Q: How does a small protein grip a surface where greasy side chains lie among charged ones? That is the problem posed by this bacterial CENP-V/GFA domain-containing protein.

The target sequence is: MEADSTIVRGGCHCGAVRFEALIREPRPELLDCNCSMCSKTGFLHLIVPHGDFTLVSGEEALTSYRFGTKQADHLFCRHCGIKSFYQPRSHPEAWSVNYRALDDGHGLEVTVRKFDGRNWEQAKAGL

The starting minibinder, 68 residues long, is: GEEEMMRERARAIFEFMARQLDEIGTPRAMEKKREIEELYEKSPKEFLEEFEEMDAFEMAEFMMTFLQ

This is the structural model for those sequences.
């Protein structure tokens, strides 16, 4: 039997924030960025359209953090600090979901693409 | 001076972005590369204003849109 889409579930560490997502791509490509935010949070980007994502519980536990231009909305569980998903600037119609926040046994097969975000930070500074 | 430093930042940013888009290599990535190259050559200042506010996280997200 061949699956064309996969339903995955996940959330924060303490259980307050829970989500479900429909992944239409059978083997999605994750983005692994080594920039300061992504490194500190261990975030692996899985892009999910808003219509394919459901926040099952914990909206009241989410706290917002913005930096730089303050256009991206970084969302953390206020109790345990886990960043399960967030609203990127570049995908206004999608969430970026942290692959590492998915429950064990989710069944999703992935590939990983690295991005040298640290080098981007250096380029902006003019080296 | 101030203009020279601005041009150097624009050049560094353009070179980074062009390299990333080349590595992606999809038709959409190559089209975007031509678009930003034209902007950069016409006006380094306008090019900077378009992209300089992105942090690394946002630039990575931007590049992911061209993978397919």
């Amino acid at each position: 039997m061949e699956a064309d889409s996969t339903i995955v579930r996940g959330g924060c560490h303490c259980g307050a924030v829970r989500f479900e997502a429909l992944i239409r791509e059978p083997r999605p490509e994750l983005l692994d960025c080594n920039c300061s935010m992504c490194s500190k949070t261990g975030f692996l980007h899985l892009i999910v359209p808003h219509g394919d994502f459901t926040l099952v519980s914990g909206e009241e536990a989410l706290t917002s953090y913005r930096f730089g231009t303050k256009q991206a909305d970084h969302l953390f569980c206020r109790h345990c600090g886990i960043k399960s998903f967030y609203q990127p600037r570049s995908h206004p119609e999608a969430w970026s979901v942290n692959y590492r926040a998915l429950d064990d046994g989710h069944g999703l097969e992935v590939t990983v693409r690295k991005f040298d975000g640290r080098n981007w930070e250096q380029a902006k500074a003019g080296l | 001076g101030e203009e020279e430093m601005m041009r150097e930042r624009a050049r560094a940013i353009f070179e980074f972005m062009a390299r990333q888009l080349d590595e992606i290599g999809t038709p959409r990535a190559m089209e975007k590369k031509r678009e930003i190259e034209e902007l950069y050559e016409k006006s380094p200042k306008e090019f900077l204003e378009e992209f300089e506010e992105m942090d690394a996280f946002e630039m990575a997200e931007f590049m992911m849109t061209f993978l397919q």

A: It has to cover nonpolar groups, such as the target's L31, F115 and W120, while leaving charges such as R113 and K124 with water or a partner. Every structure and binding outcome here is a computer prediction, resting on how a model rates the interface, and none is measured.

Q: The first mutant changes the binder's D to E at position 55 and M to Q at position 64. What happens?

A: D55, in a loop, only grazes the target's W120 and K124, as M64 on helix 4 does E29 and L31. Predicted affinity is about the same, so the start remains the running best. E55 meets target F67 and G68, while Q64 touches L31 and hydrogen-bonds to the H45 backbone. Repulsion between E55 and the target's nearby E121 may offset these gains.

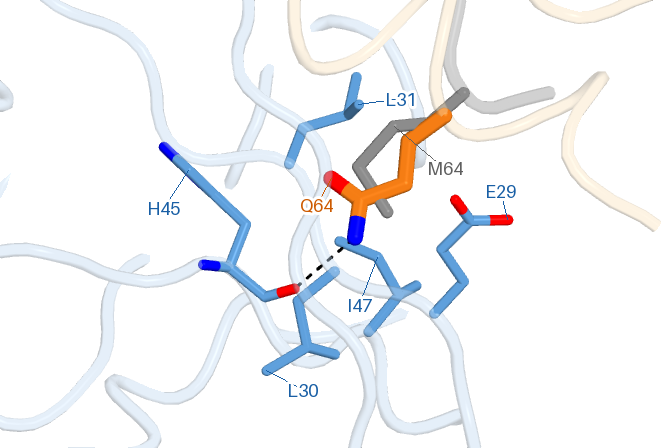
M to Q at position 64, with the old side chain gray, the new one orange, and target residues including L31 and H45 blue. These views use one predicted model apiece and draw its polar contacts as dashes; the text follows the consensus of the predictions, so the two can differ.

Q: What about I to Y at position 13 with E to T at position 53?

A: I13, on helix 1, rests against target W120, A123 and K124, and the loop residue E53 against T69. This mutant is less likely to bind, by the model, which cannot place it reliably. Tyrosine may be too bulky beside W120, though either substitution could be responsible.

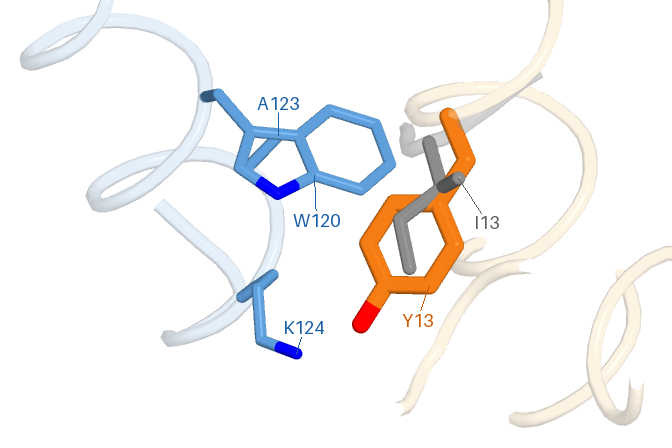
I to Y at position 13, near target W120, A123 and K124.

Q: And R to L at position 9 with A to M at position 56?

A: R9, on helix 1, touches target K124, while A56, on helix 4, sits against C35 and G117. The pair is inferior by the score. No dependable structure emerges, so crowding at position 56 is only a guess.

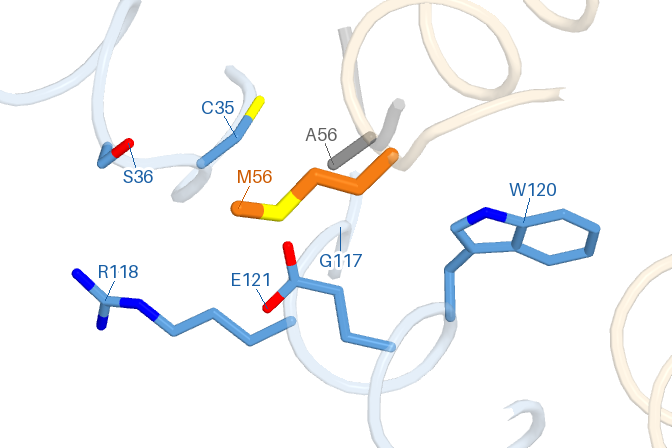
A to M at position 56, near target C35, G117 and E121.

Q: How does R to I at position 9 fare with A to I at position 60?

A: R9 again starts beside target K124, and A60, on helix 4, contacts L31 and F115. Predicted affinity is lower. The binding arrangement is uncertain, but isoleucine branches close to the backbone and may suit these helical positions poorly.

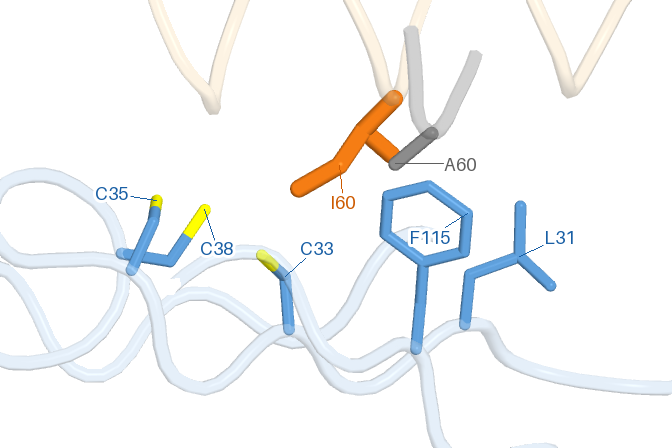
A to I at position 60, near target L31, C33 and F115.

Q: What of A to H at position 60 and M to A at position 64?

A: A60 lies against target L31 and F115, and M64 just reaches E29 and L31. By the model, this mutant is less likely to bind. There are no trustworthy contacts to read, although a polar ring could be costly to bury among those nonpolar groups.

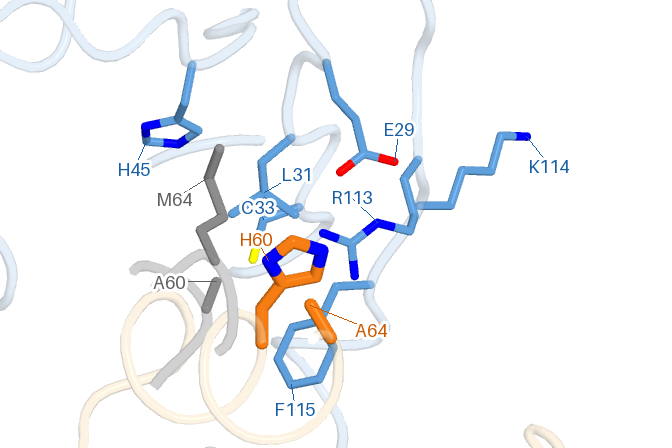
A to H at position 60 and M to A at position 64, near target E29, L31 and F115.

Q: Suppose the substitutions are F to H at position 57 and A to M at position 60?

A: On helix 4, F57 touches target H45, and A60 touches L31 and F115. The mutant is level with the running best by the score, and is not kept. H57 contacts target C35, M37, F67 and H74 and hydrogen-bonds to Y86, while M60 adds C33 and H45. The binder's E61 loses its hydrogen bond to target H91, so gains and losses may cancel.

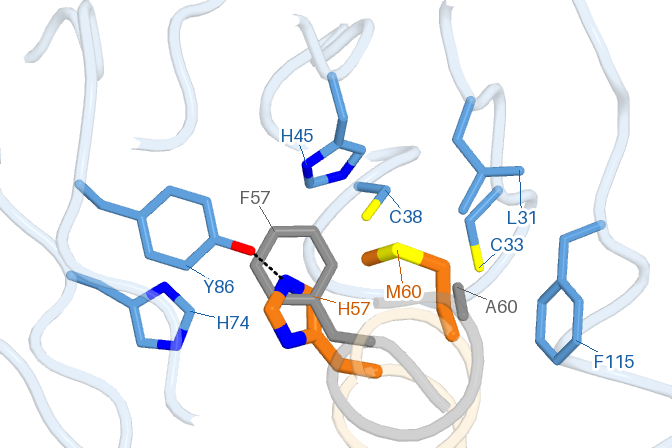
F to H at position 57 and A to M at position 60, near target L31, H45, Y86 and F115.

Q: What follows from A to E at position 12 with F to Y at position 57?

A: A12, on helix 1, meets target A123, and F57 meets H45. Predicted affinity is lower, with no clear docking geometry. Both substitutions add polar groups at contact points, where shedding water may be costly.

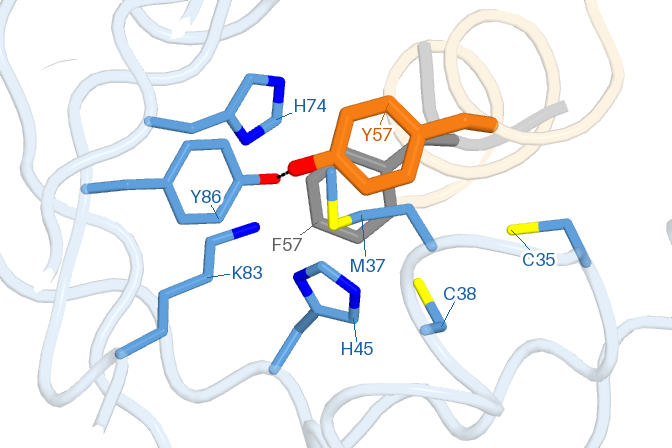
F to Y at position 57, near target M37, H45 and Y86.

Q: And R to E at position 9 with L to D at position 67?

A: R9 leans on target K124, and L67, on helix 4, leans on R113. Predicted affinity is essentially unchanged, and the start stays the running best. E9 still touches K124, and D67 forms a salt bridge with R113. That charge pair may merely repay the loss of leucine's packing.

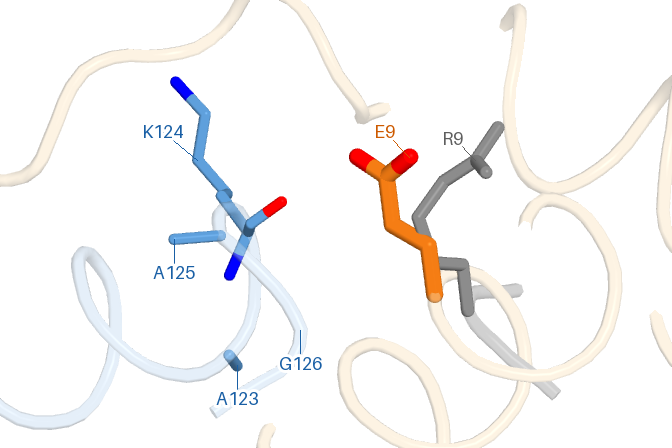
R to E at position 9, near target A123 and K124.

Q: What about I to M at position 13 and L to M at position 67?

A: I13 contacts target W120, A123 and K124, and L67 contacts R113. This mutant is far more likely to bind, by the model, and becomes the running best, carrying both methionines forward. M13 keeps the same partners, while M67 also reaches target E29 and L31. The binder's M17 and F51 now meet W120, and its I24 meets R113, though a few helix 4 contacts disappear. Flexible, unbranched chains plausibly let the helices settle better, but the credit belongs to the pair.

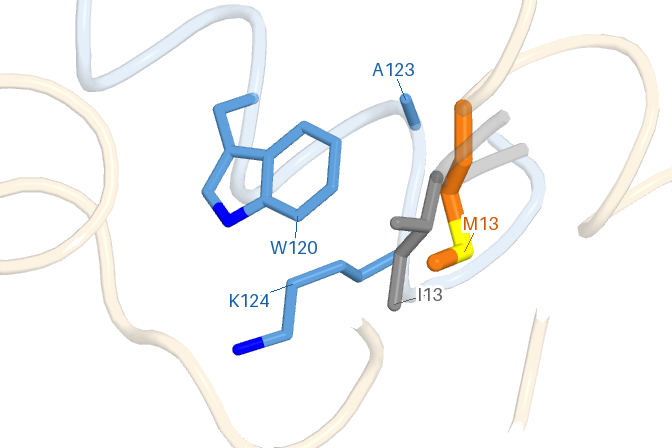
I to M at position 13, near target W120, A123 and K124.

Q: From there, what do M to I at position 59 and A to I at position 60 do?

A: On helix 4, M59 covers target F115 and W120, and A60 now touches C33 and F115. Predicted affinity is far lower. The isoleucines keep those partners and I60 adds L31, but binder I24 loses target R113 and binder E61 loses S90. Adjacent branched residues may shift the helix, though the contacts hardly explain so large a drop.

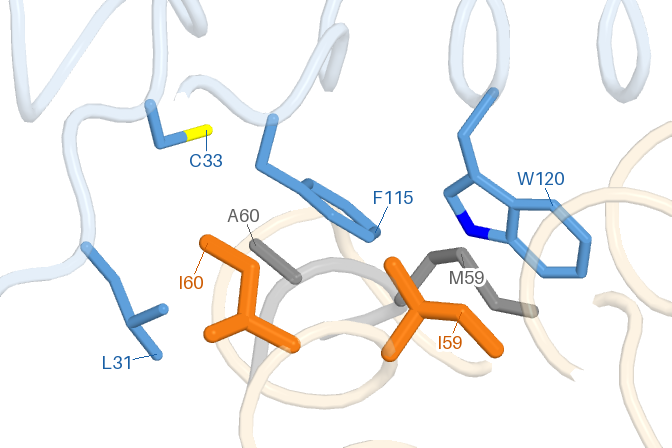
M to I at position 59 and A to I at position 60, near target L31, C33, F115 and W120.

Q: How about M to I at position 13 with T to L at position 65?

A: M13 lies against target W120, A123 and K124, and T65, on helix 4, against S90 and H91. The mutant is far inferior by the score. I13 loses A123, L65 loses S90, and the binder's F51 leaves target W120, among other losses. This fits a preference for methionine at 13, but leucine at 65 may share the blame.

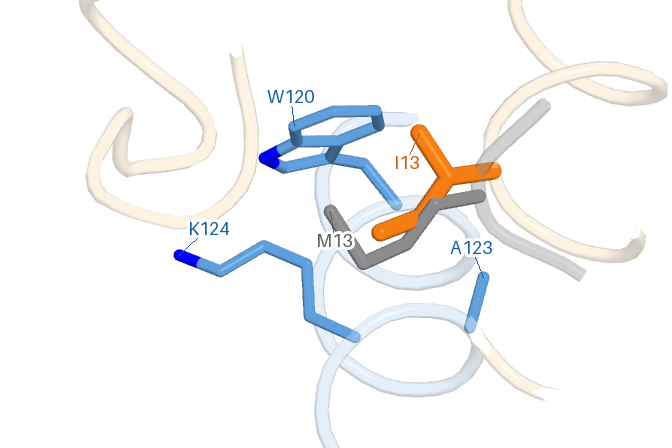
M to I at position 13, near target W120, A123 and K124.

Q: And A to H at position 56 with M to W at position 59?

A: A56 nestles against target G117 and E121, with a backbone hydrogen bond to E121, and M59 covers F115 and W120. Binding is far less likely, by the model, and no convincing complex appears. Two large rings probably exceed the available room.

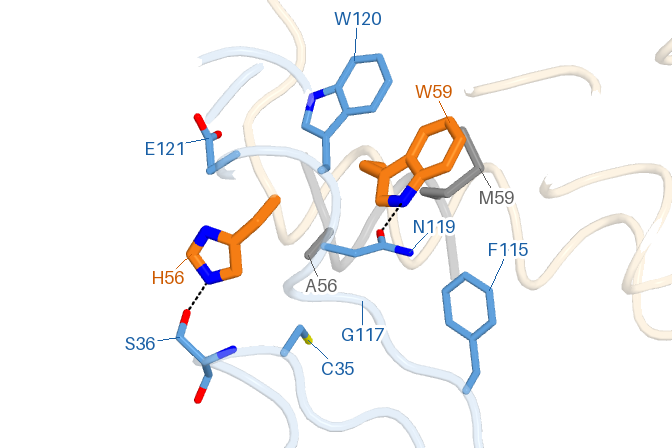
A to H at position 56 and M to W at position 59, near target F115, G117, W120 and E121.

Q: What comes of A to L at position 56 and F to D at position 57?

A: A56 touches target G117 and E121. In the running best, F57 fills a pocket of target C35, M37, C38, H45, F67, H74 and Y86. Predicted affinity is lower. L56 keeps alanine's contacts and adds C35. D57 hydrogen-bonds to target S36 and the M37 backbone but retains packing only with C35 and F67, so the vacated pocket is the likelier cause.

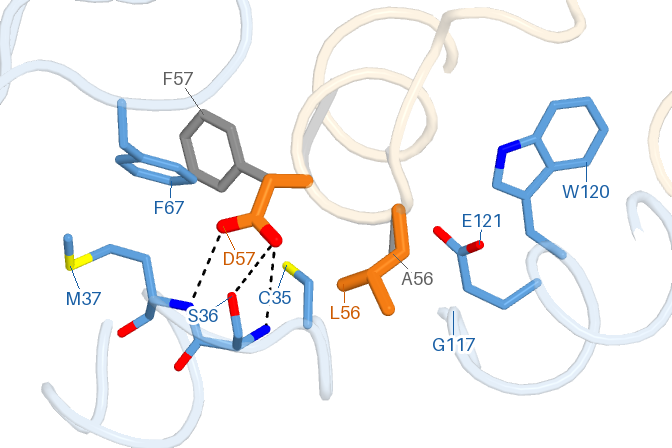
A to L at position 56 and F to D at position 57, near target C35, S36, M37 and F67.

Q: What about F to Y at position 16 with D to F at position 55?

A: F16, on helix 1, contacts target F115, D116, N119 and W120, while D55 only brushes its neighbours, including F67 and G68. By the score, the mutant is far inferior. Y16 hydrogen-bonds to the D116 backbone and F55 touches G68, but binder F57 loses target C35 and M37, and binder I24 loses R113. The new contacts may come at the expense of the wider fit.

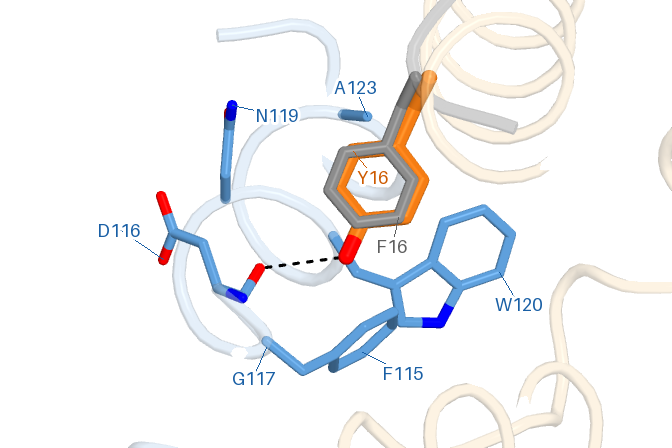
F to Y at position 16, near target F115, D116, N119 and W120.

Q: And R to W at position 9 with M to K at position 67?

A: R9 hydrogen-bonds to the target's K124 backbone, and M67 spans E29, L31 and R113. Predicted affinity is much lower, and the binder's placement is unresolved. Lysine could be repelled by R113, and tryptophan may fail to replace arginine's hydrogen bond.

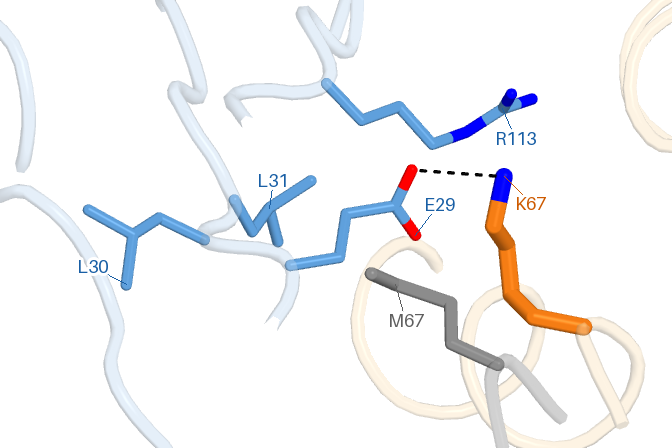
M to K at position 67, near target E29, L31 and R113.

Q: How do Q to E at position 20 and A to M at position 60 fare?

A: Q20, on helix 1, touches target F115, and A60 touches C33 and F115. The mutant is superior by the score and becomes the running best with both substitutions. E20 keeps F115, while M60 extends to L31, C38 and H45, although binder I24 loses target R113. Methionine plausibly fills spare space. Still, it brings no net gain alongside histidine at 57, so its benefit may depend on context, and E20 may contribute.

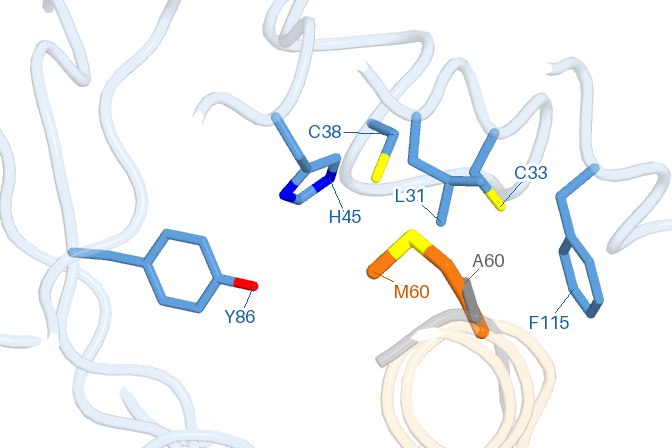
A to M at position 60, near target L31, C33, C38, H45 and F115.

Q: Which design is best overall?

A: The one with M13, E20, M60 and M67, whose predicted affinity is far higher than the start's and whose interface is confidently modelled.

Its sequence is: GEEEMMRERARAMFEFMARELDEIGTPRAMEKKREIEELYEKSPKEFLEEFEEMDAFEMMEFMMTFMQ

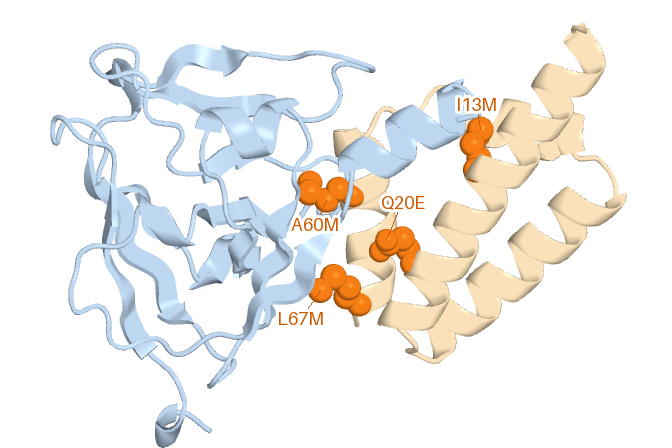
The whole final complex, with the target pale blue, the binder pale orange, and side chains that differ from the start as orange spheres.

Q: So what does this target want from a binder?

A: The predictions favor nonpolar coverage by helices 1 and 4. Binder M13, F16, M17 and M59, joined by F51 from helix 3, surround target W120. Phenylalanine at 57 fills the pocket beside target H45 and Y86, and flexible methionines at 60, 64 and 67 cover the strand surface around L31. Hydrogen bonds border this core, from binder R9 to target K124, E58 to T69, and E61 to Y86.

They also favor keeping a small residue at 56. They disfavor mutants with isoleucine at 59 or 60, tyrosine at 13, 16 or 57, aspartate at 57, or lysine at 67, though each of these comes paired with another substitution. An added hydrogen bond or salt bridge does not ensure higher predicted affinity, especially when packing is lost with it.